Target, a bacterial UPF0175 family protein: MALSLDVQIPEHLKTTLELAGYSPETLSREARRTLAAYLYTRNILTLAQAAELADMPVREFIPFLAGMGLPVINYPPDELAHDIESIEWQIQER
Starting binder, a 63-residue minibinder: SEIMYLWAVRVFLKVVEQGDEDAYPELALFLEDLVERYEAAGKGNSEPARLLRRMAEYIEEQM

Modelled complex:
């Protein structure tokens, strides 16, 4: 049985959102995509799981993550070097 | 372009460490597309492009 969430929008905000071009359907889609990105960055969902929640192929979801304006993808140089070494080890390990 | 490379590194490592095989086909396509962007910019022999290419090949071999 699928999980359904109920999100209440205060009545006085409805007109503002409608004037910005949002409908209940587009709000639901944006909320789902934002939640998926959040749960992925929190390591709650895997990449495939988060992409499924967002209703996006993984190939589209990765650029979506980058474009959200939440990237503290400020990869510390030592962490980046370590992760690259880990990738090289994985590729050669088999 | 550089931001996409950093995302590719982070995403690849997590996908492989978690065994997230459902992501493999689309991740391979993402990596190949990113390599093509480096090549189009004249950076096909750069360290990032070389690593991205090896990452794509690795994922494709696991499929």
């Amino acid at each position: 049985m699928a999980l359904s969430l109920d999100v209440q929008i205060p009545e006085h905000l409805k007109t503002t959102l409608e004037l910005a071009g949002y409908s209940p359907e587009t709000l639901s889609r944006e909320a789902r995509r934002t939640l998926a990105a959040y749960l992925y960055t929190r390591n709650i969902l895997t990449l495939a799981q988060a992409a499924e929640l967002a209703d996006m192929p993984v190939r589209e979801f990765i650029p979506f993550l980058a474009g959200m304006g939440l990237p503290v993808i400020n990869y510390p140089p030592d962490e980046l070097a370590h992760d690259i070494e880990s990738i090289e080890w994985q590729i050669q390990e088999r | 372009s550089e931001i996409m490379y950093l995302w590719a590194v982070r995403v690849f490592l997590k996908v492989v460490e978690q065994g997230d095989e459902d992501a493999y086909p689309e991740l391979a396509l993402f990596l190949e597309d990113l390599v093509e962007r480096y090549e189009a910019a004249g950076k096909g022999n750069s360290e990032p492009a070389r690593l991205l290419r090896r990452m794509a090949e690795y994922i494709e071999e696991q499929m």

The binder is a bundle of three helices. Its first helix runs through the middle of the site, where the target offers a mostly greasy surface: Ile62, Pro63 and Ala66 on one helix, Leu80, Ile84, Ile87 and Ile91 on another. Polar and charged groups edge this surface, among them Tyr40, Asn43, Arg59, Glu79 and Asp83. The binder's second helix lies near Arg59, and its third near Ile84, Ile87 and Ile91.

The effects described here, like the structures, are a prediction model's expectations and may not hold for real binding. The starting design was the first template; any mutant predicted to bind better replaced it.

## Mutant W7A

Trp7, in the binder's first helix, lay against the target's Leu65, Ala66 and Ile73. The mutation cut this large aromatic side chain down to a single methyl group.

W7A was logged with predicted affinity for the target improved, and it became the template. Ala7 made only slight contact with Ile62 and Ala66, so the contacts alone don't explain the gain. Possibly the bulky ring had been a poor fit there.

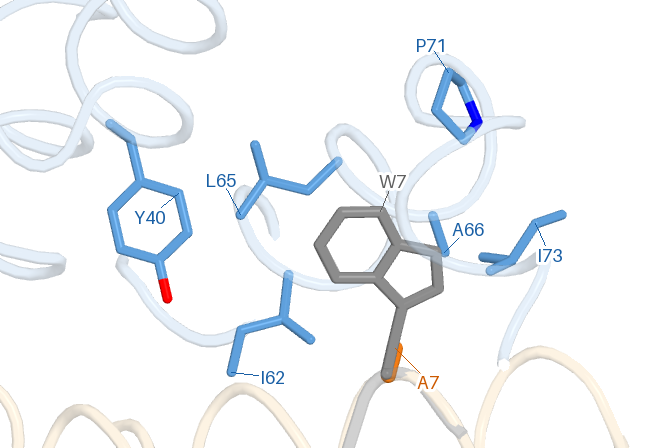
Close-up of W7A, with the old side chain in gray, the new one in orange and the target's Tyr40, Ile62, Leu65, Ala66, Pro71 and Ile73 in blue. In every panel, a dashed line is a polar contact in that particular model; some don't hold up in repeat predictions, and the text doesn't count them.

## Mutant Y5A

Tyr5, also in the first helix, sat at the margin of the interface and just grazed the target's Ile84. Alanine removed its ring and hydroxyl.

What Y5A did to predicted binding, relative to the template, was reduce it. Ala5 had no lasting contact with the target, and the binder's Val9 no longer touched Leu80. So small a contact at Tyr5 hardly accounts for the loss.

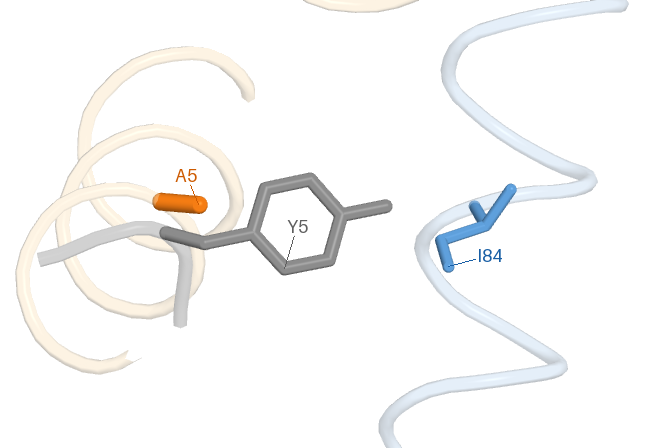
Close-up of Y5A beside the target's Ile84.

## Mutant D20Q + Y58A

Asp20, in the loop after the first helix, touched the target's Thr46 and hydrogen-bonded to the backbone of Leu47 and Ala48. Tyr58, in the third helix, rested on Ile91. The mutations made the first neutral and shrank the second.

The D20Q + Y58A mutant bound the target worse, probably, by the model's estimate. Gln20 kept Thr46 and the Leu47 backbone bond but lost the one to Ala48, while Ala58 still reached Ile91. The lost hydrogen bond may have contributed, but the pair can't be separated.

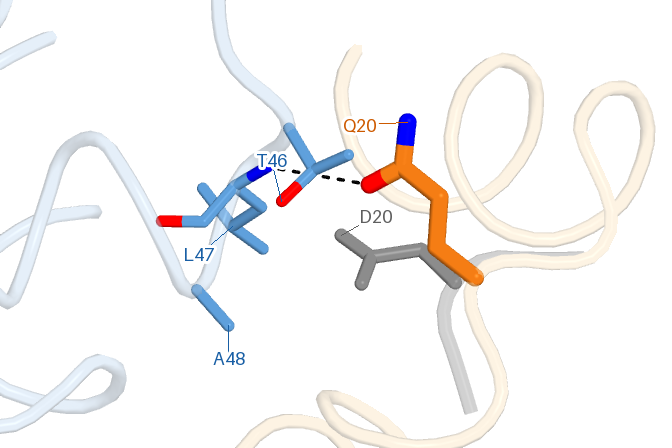
Close-up of D20Q near the target's Thr46, Leu47 and Ala48.

## Mutant V9L + K14R

Both sites were in the first helix. Val9 touched the target's Tyr75, Leu80 and Ile87. Lys14 lay on Tyr40, hydrogen-bonding to its backbone and to Asn43. Leucine lengthened one greasy side chain; arginine kept the other's positive charge.

Applied to the template, V9L + K14R was predicted to favor binding, and both mutations were carried forward. Leu9 now met Ile84 and Ile87. Arg14 kept Lys14's contacts, added a hydrogen bond to the backbone of Leu45 and lay against Asn43. Arginine's greater capacity for hydrogen bonding may have helped, though neither mutation was tested alone.

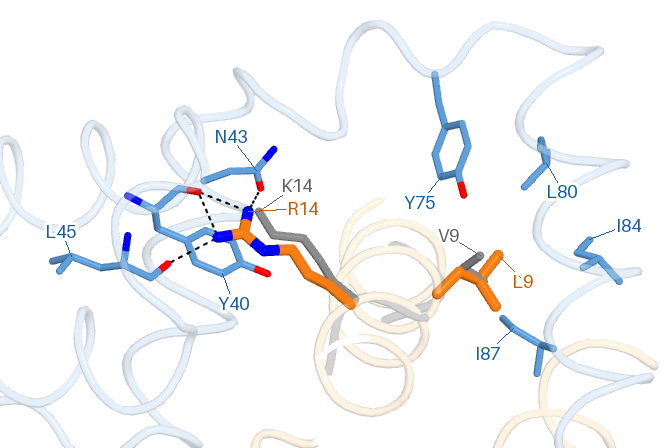
Close-up of V9L and K14R with the target's Tyr40, Asn43, Leu45, Tyr75, Leu80, Ile84 and Ile87.

## Mutant E26P

Glu26, in the second helix, formed a salt bridge with the target's Arg59, hydrogen-bonded to that residue's backbone and touched Val58. Proline has no charge to offer.

When introduced into this binder, E26P impaired predicted binding to the target. Pro26 kept only Val58, and the binder's Phe30 came away from Arg59. Arg59 was left without a charged partner, which may explain the loss.

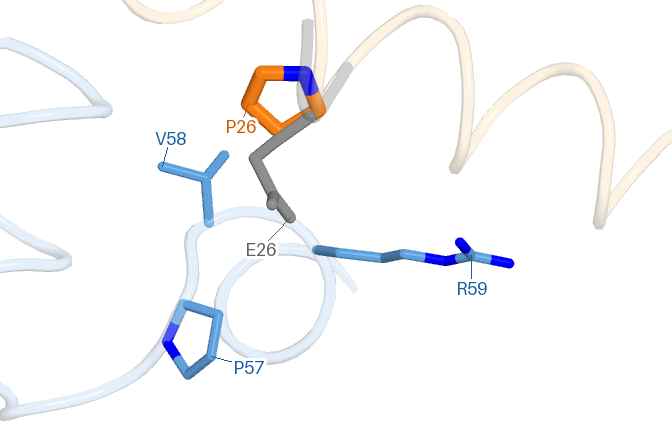
Close-up of E26P near the target's Pro57, Val58 and Arg59.

## Mutant E26L

The same Glu26, with its salt bridge to the target's Arg59, was next replaced by leucine, which is greasy and uncharged.

E26L was logged with predicted affinity much worsened. Leu26 touched Val58 alone, and both Leu29 and Phe30 of the binder lost Arg59. Again the arginine's charge went unanswered, a plausible reason for the drop.

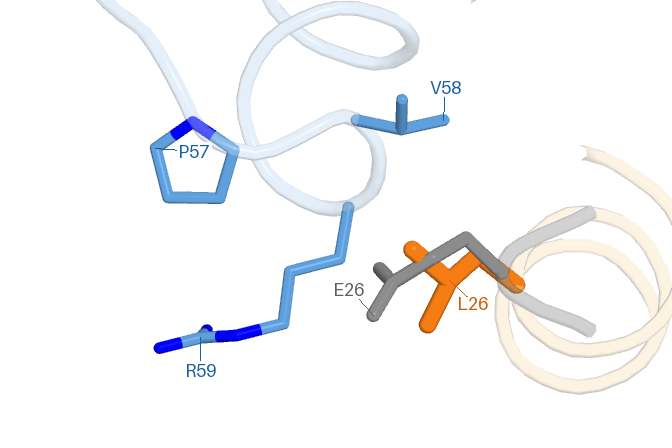
Close-up of E26L near the target's Pro57, Val58 and Arg59.

## Mutant Y5I

Tyr5, still only brushing the target's Ile84, was exchanged for isoleucine, a greasy side chain without a ring.

What Y5I did to predicted binding, relative to the template, was reduce it. Ile5 held no stable contact, and the binder's Leu9 lost Ile84. As with alanine here, the contacts explain little.

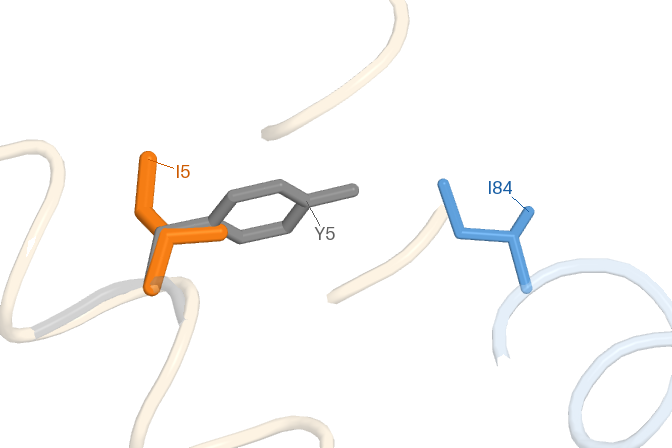
Close-up of Y5I beside the target's Ile84.

## Mutant R10Y

Arg10, in the first helix, touched the target's Val72 and Tyr75 and formed a salt bridge with Glu79. Tyrosine kept some bulk but gave up the charge.

The R10Y mutant bound the target worse, probably, according to the model. Tyr10 turned to the target's Tyr40, which the binder's Val11 also met. Losing the charge pairing with Glu79 is the likely reason.

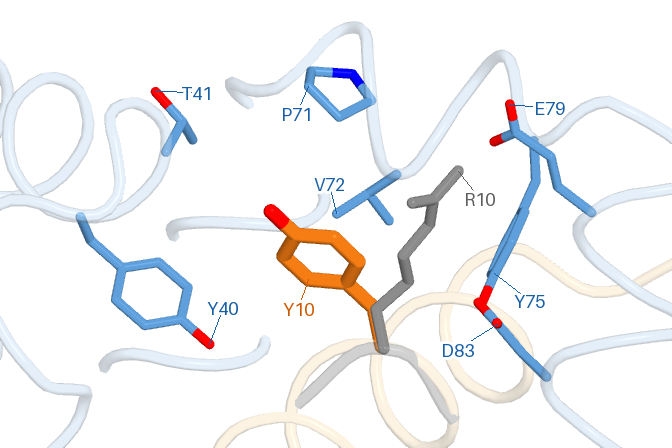
Close-up of R10Y with the target's Tyr40, Thr41, Pro71, Val72, Tyr75, Glu79 and Asp83.

## Mutant L51D

Leu51, in the third helix, rested on the target's Ile84, one greasy side chain against another. Aspartate put a negative charge in its place.

Applied to the template, L51D was predicted to disfavor binding strongly. The model could not settle on a reliable placement for the mutant, so no new contacts can be described. A charge facing a nonpolar patch is a probable cause.

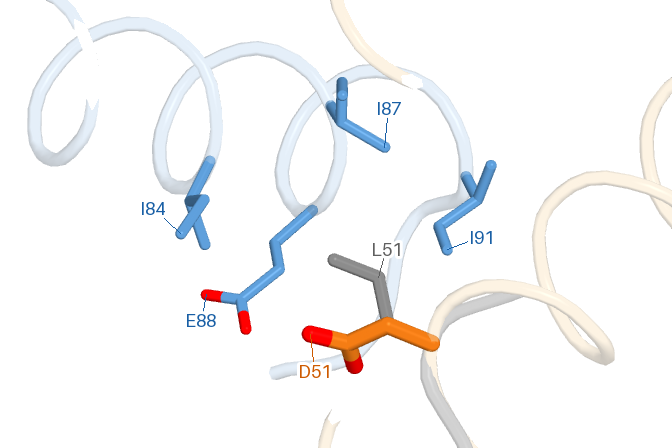
Close-up of L51D, laid onto the earlier design's pose, with the target's Ile84, Ile87, Glu88 and Ile91.

## Mutant I3Q

Ile3, near the start of the first helix, lay against the target's Ala66. Glutamine is similar in reach but polar.

When introduced into this binder, I3Q impaired predicted binding to the target. Gln3 hydrogen-bonded to the backbone of Ala66, but the greasy contact was gone. The new bond apparently did not repay that loss.

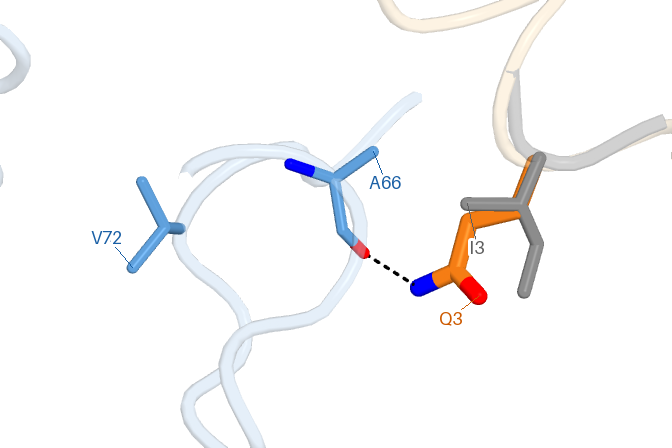
Close-up of I3Q near the target's Ala66 and Val72.

## Mutant L51Y

Leu51, in contact with the target's Ile84, was this time replaced by tyrosine, which is larger and carries a hydroxyl.

L51Y was logged with predicted affinity much worsened. Tyr51 left Ile84 and instead touched and hydrogen-bonded to Glu88. Giving up the greasy contact probably cost more than the polar one returned.

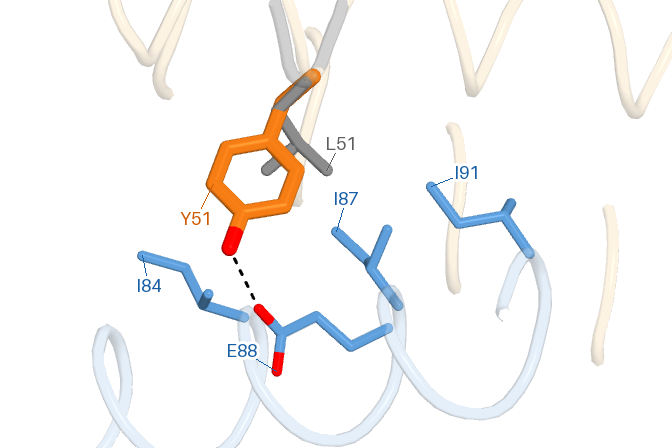
Close-up of L51Y with the target's Ile84, Ile87, Glu88 and Ile91.

## Mutant E26G

Glu26, with its salt bridge and backbone hydrogen bond to the target's Arg59, was replaced by glycine, which has no side chain beyond a hydrogen.

What E26G did to predicted binding, relative to the template, was improve it, and the mutation was carried forward. Gly26 made only faint contact with Val58 and Arg59, but the binder's Asp33 now formed a salt bridge with Arg59. That replacement partner, absent with proline or leucine, may explain the difference.

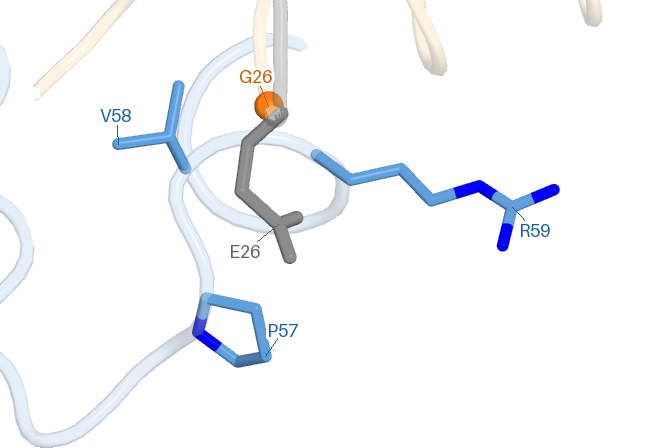
Close-up of E26G near the target's Pro57, Val58 and Arg59.

## Mutant V16T

Val16, late in the first helix, touched the target's Gln90. Threonine is nearly the same size but adds a hydroxyl.

The V16T mutant bound the target about equally, probably, in the model's view, and the template stayed as it was. Thr16 kept Gln90, and the binder's Arg10 gained a hydrogen bond to the backbone of Asn74. The close match in size fits so small an effect.

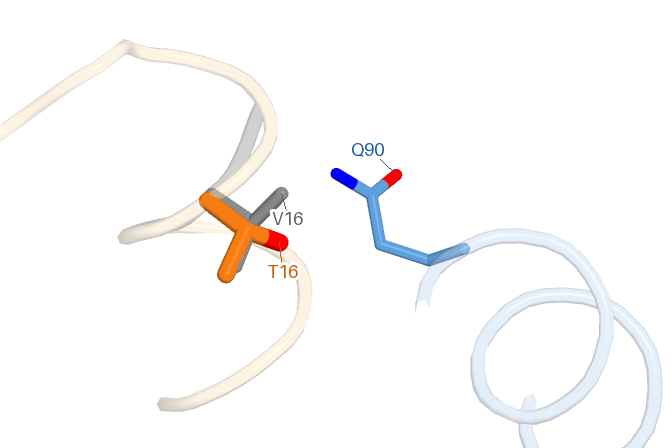
Close-up of V16T beside the target's Gln90.

## Mutant L6V

Leu6, in the first helix, touched the target's Val72, Tyr75 and Leu80. Valine is also greasy, but shorter.

Applied to the template, L6V was predicted to be binding-neutral, and it was not carried forward. Val6 lost Leu80 but kept Val72 and Tyr75, perhaps enough of the greasy contact to hold binding level.

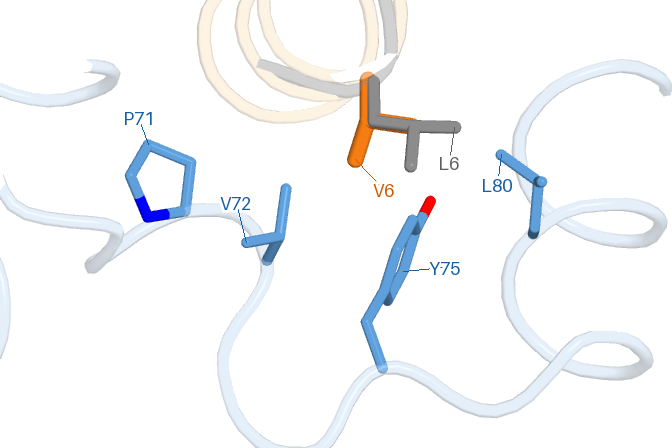
Close-up of L6V with the target's Pro71, Val72, Tyr75 and Leu80.

## Mutant F12W + D20H

Phe12, in the first helix, lay on the target's Ile87 and Ile91. Asp20, in the loop, touched Thr46 and hydrogen-bonded to the backbone of Leu47 and Ala48. The mutations enlarged one aromatic ring and replaced the acid with histidine.

When introduced into this binder, F12W + D20H impaired predicted binding to the target. Trp12 kept both isoleucines and added Gln90, while His20 kept only Thr46. The lost hydrogen bonds are a possible cause, but the two mutations were not separated.

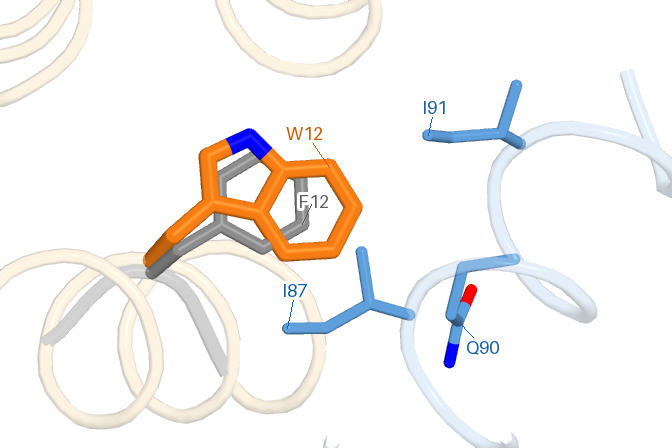
Close-up of F12W with the target's Ile87, Gln90 and Ile91.

## Mutant D33N

Asp33, in the second helix, held the salt bridge to the target's Arg59 that had appeared with E26G. Asparagine is almost the same size but neutral.

D33N was logged with predicted affinity worsened. Asn33 kept no stable contact with the target. With size nearly unchanged, the missing charge is the likely reason.

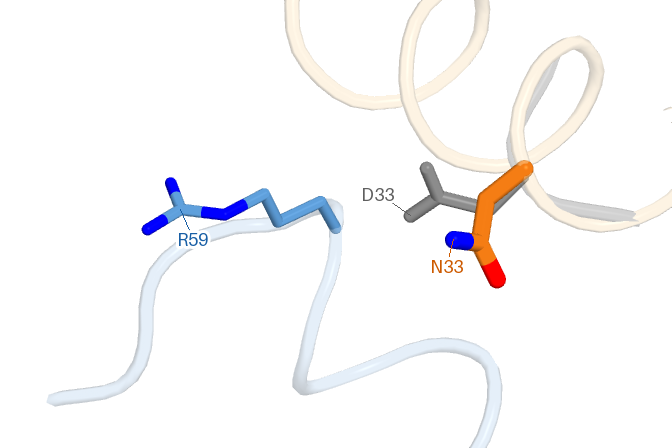
Close-up of D33N beside the target's Arg59.

## Mutant R14W

Arg14 lay on the target's Tyr40 and Asn43, with hydrogen bonds to Asn43 and to the backbone of Tyr40 and Leu45. Tryptophan replaced it with a large, mostly greasy ring system.

What R14W did to predicted binding, relative to the template, was reduce it greatly. Trp14 touched only Tyr40, and the binder's Asp20 lost Thr46. The loss of all of Arg14's hydrogen bonds probably weighed most.

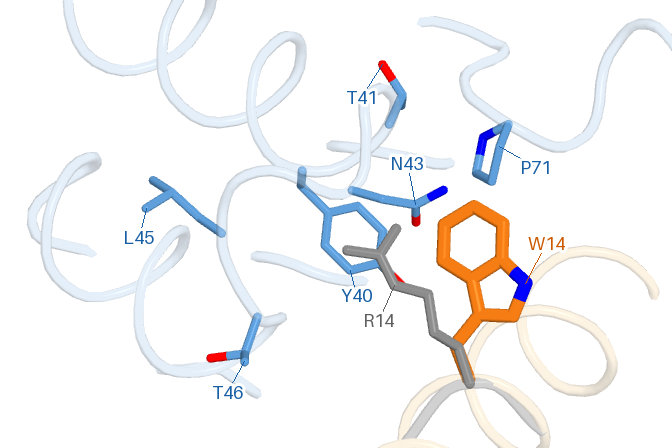
Close-up of R14W with the target's Tyr40, Thr41, Asn43, Leu45, Thr46 and Pro71.

## The final design

The best design overall was the template carrying W7A, V9L, K14R and E26G, predicted to bind far better than the starting binder.

Final binder: SEIMYLAALRVFLRVVEQGDEDAYPGLALFLEDLVERYEAAGKGNSEPARLLRRMAEYIEEQM

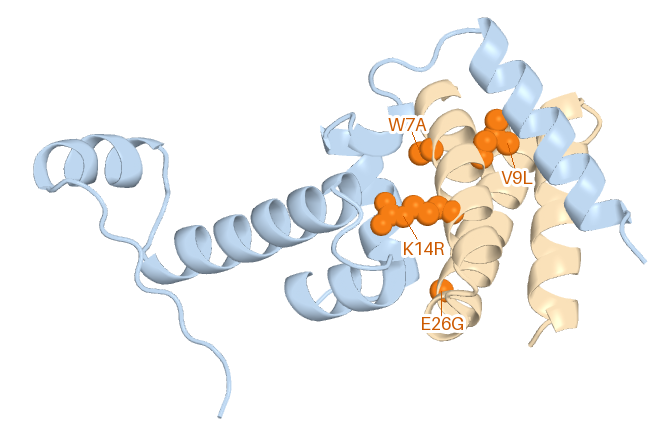
The whole final complex, with the target in pale blue, the binder in pale orange and the side chains that differ from the start as orange spheres.

## What this target wants from a binder

The predictions favor greasy side chains over the target's nonpolar surface. Leucine at 51, against Ile84, mattered most clearly: aspartate and tyrosine were both predicted to be far worse. Isoleucine at 3 was favored over glutamine. Positions 6 and 16 tolerated a modest change. Bulk was not always useful, since alanine was favored over tryptophan at 7.

Around the edge, the predictions favor matched charges and hydrogen bonds. Arginine at 10 suits Glu79. Arginine at 14 suits Tyr40, Asn43 and the Leu45 backbone, and tryptophan there is best avoided; its advantage over lysine is unproven, because K14R came with V9L. The target's Arg59 seems to want an acidic partner. Asp33 filled that role once position 26 was glycine, while proline or leucine at 26 was unfavorable.

Some advice is less certain. Keeping Asp20 looks prudent, but both of its replacements were tested alongside another mutation. Tyr5 is also worth keeping, though its contacts do not show why.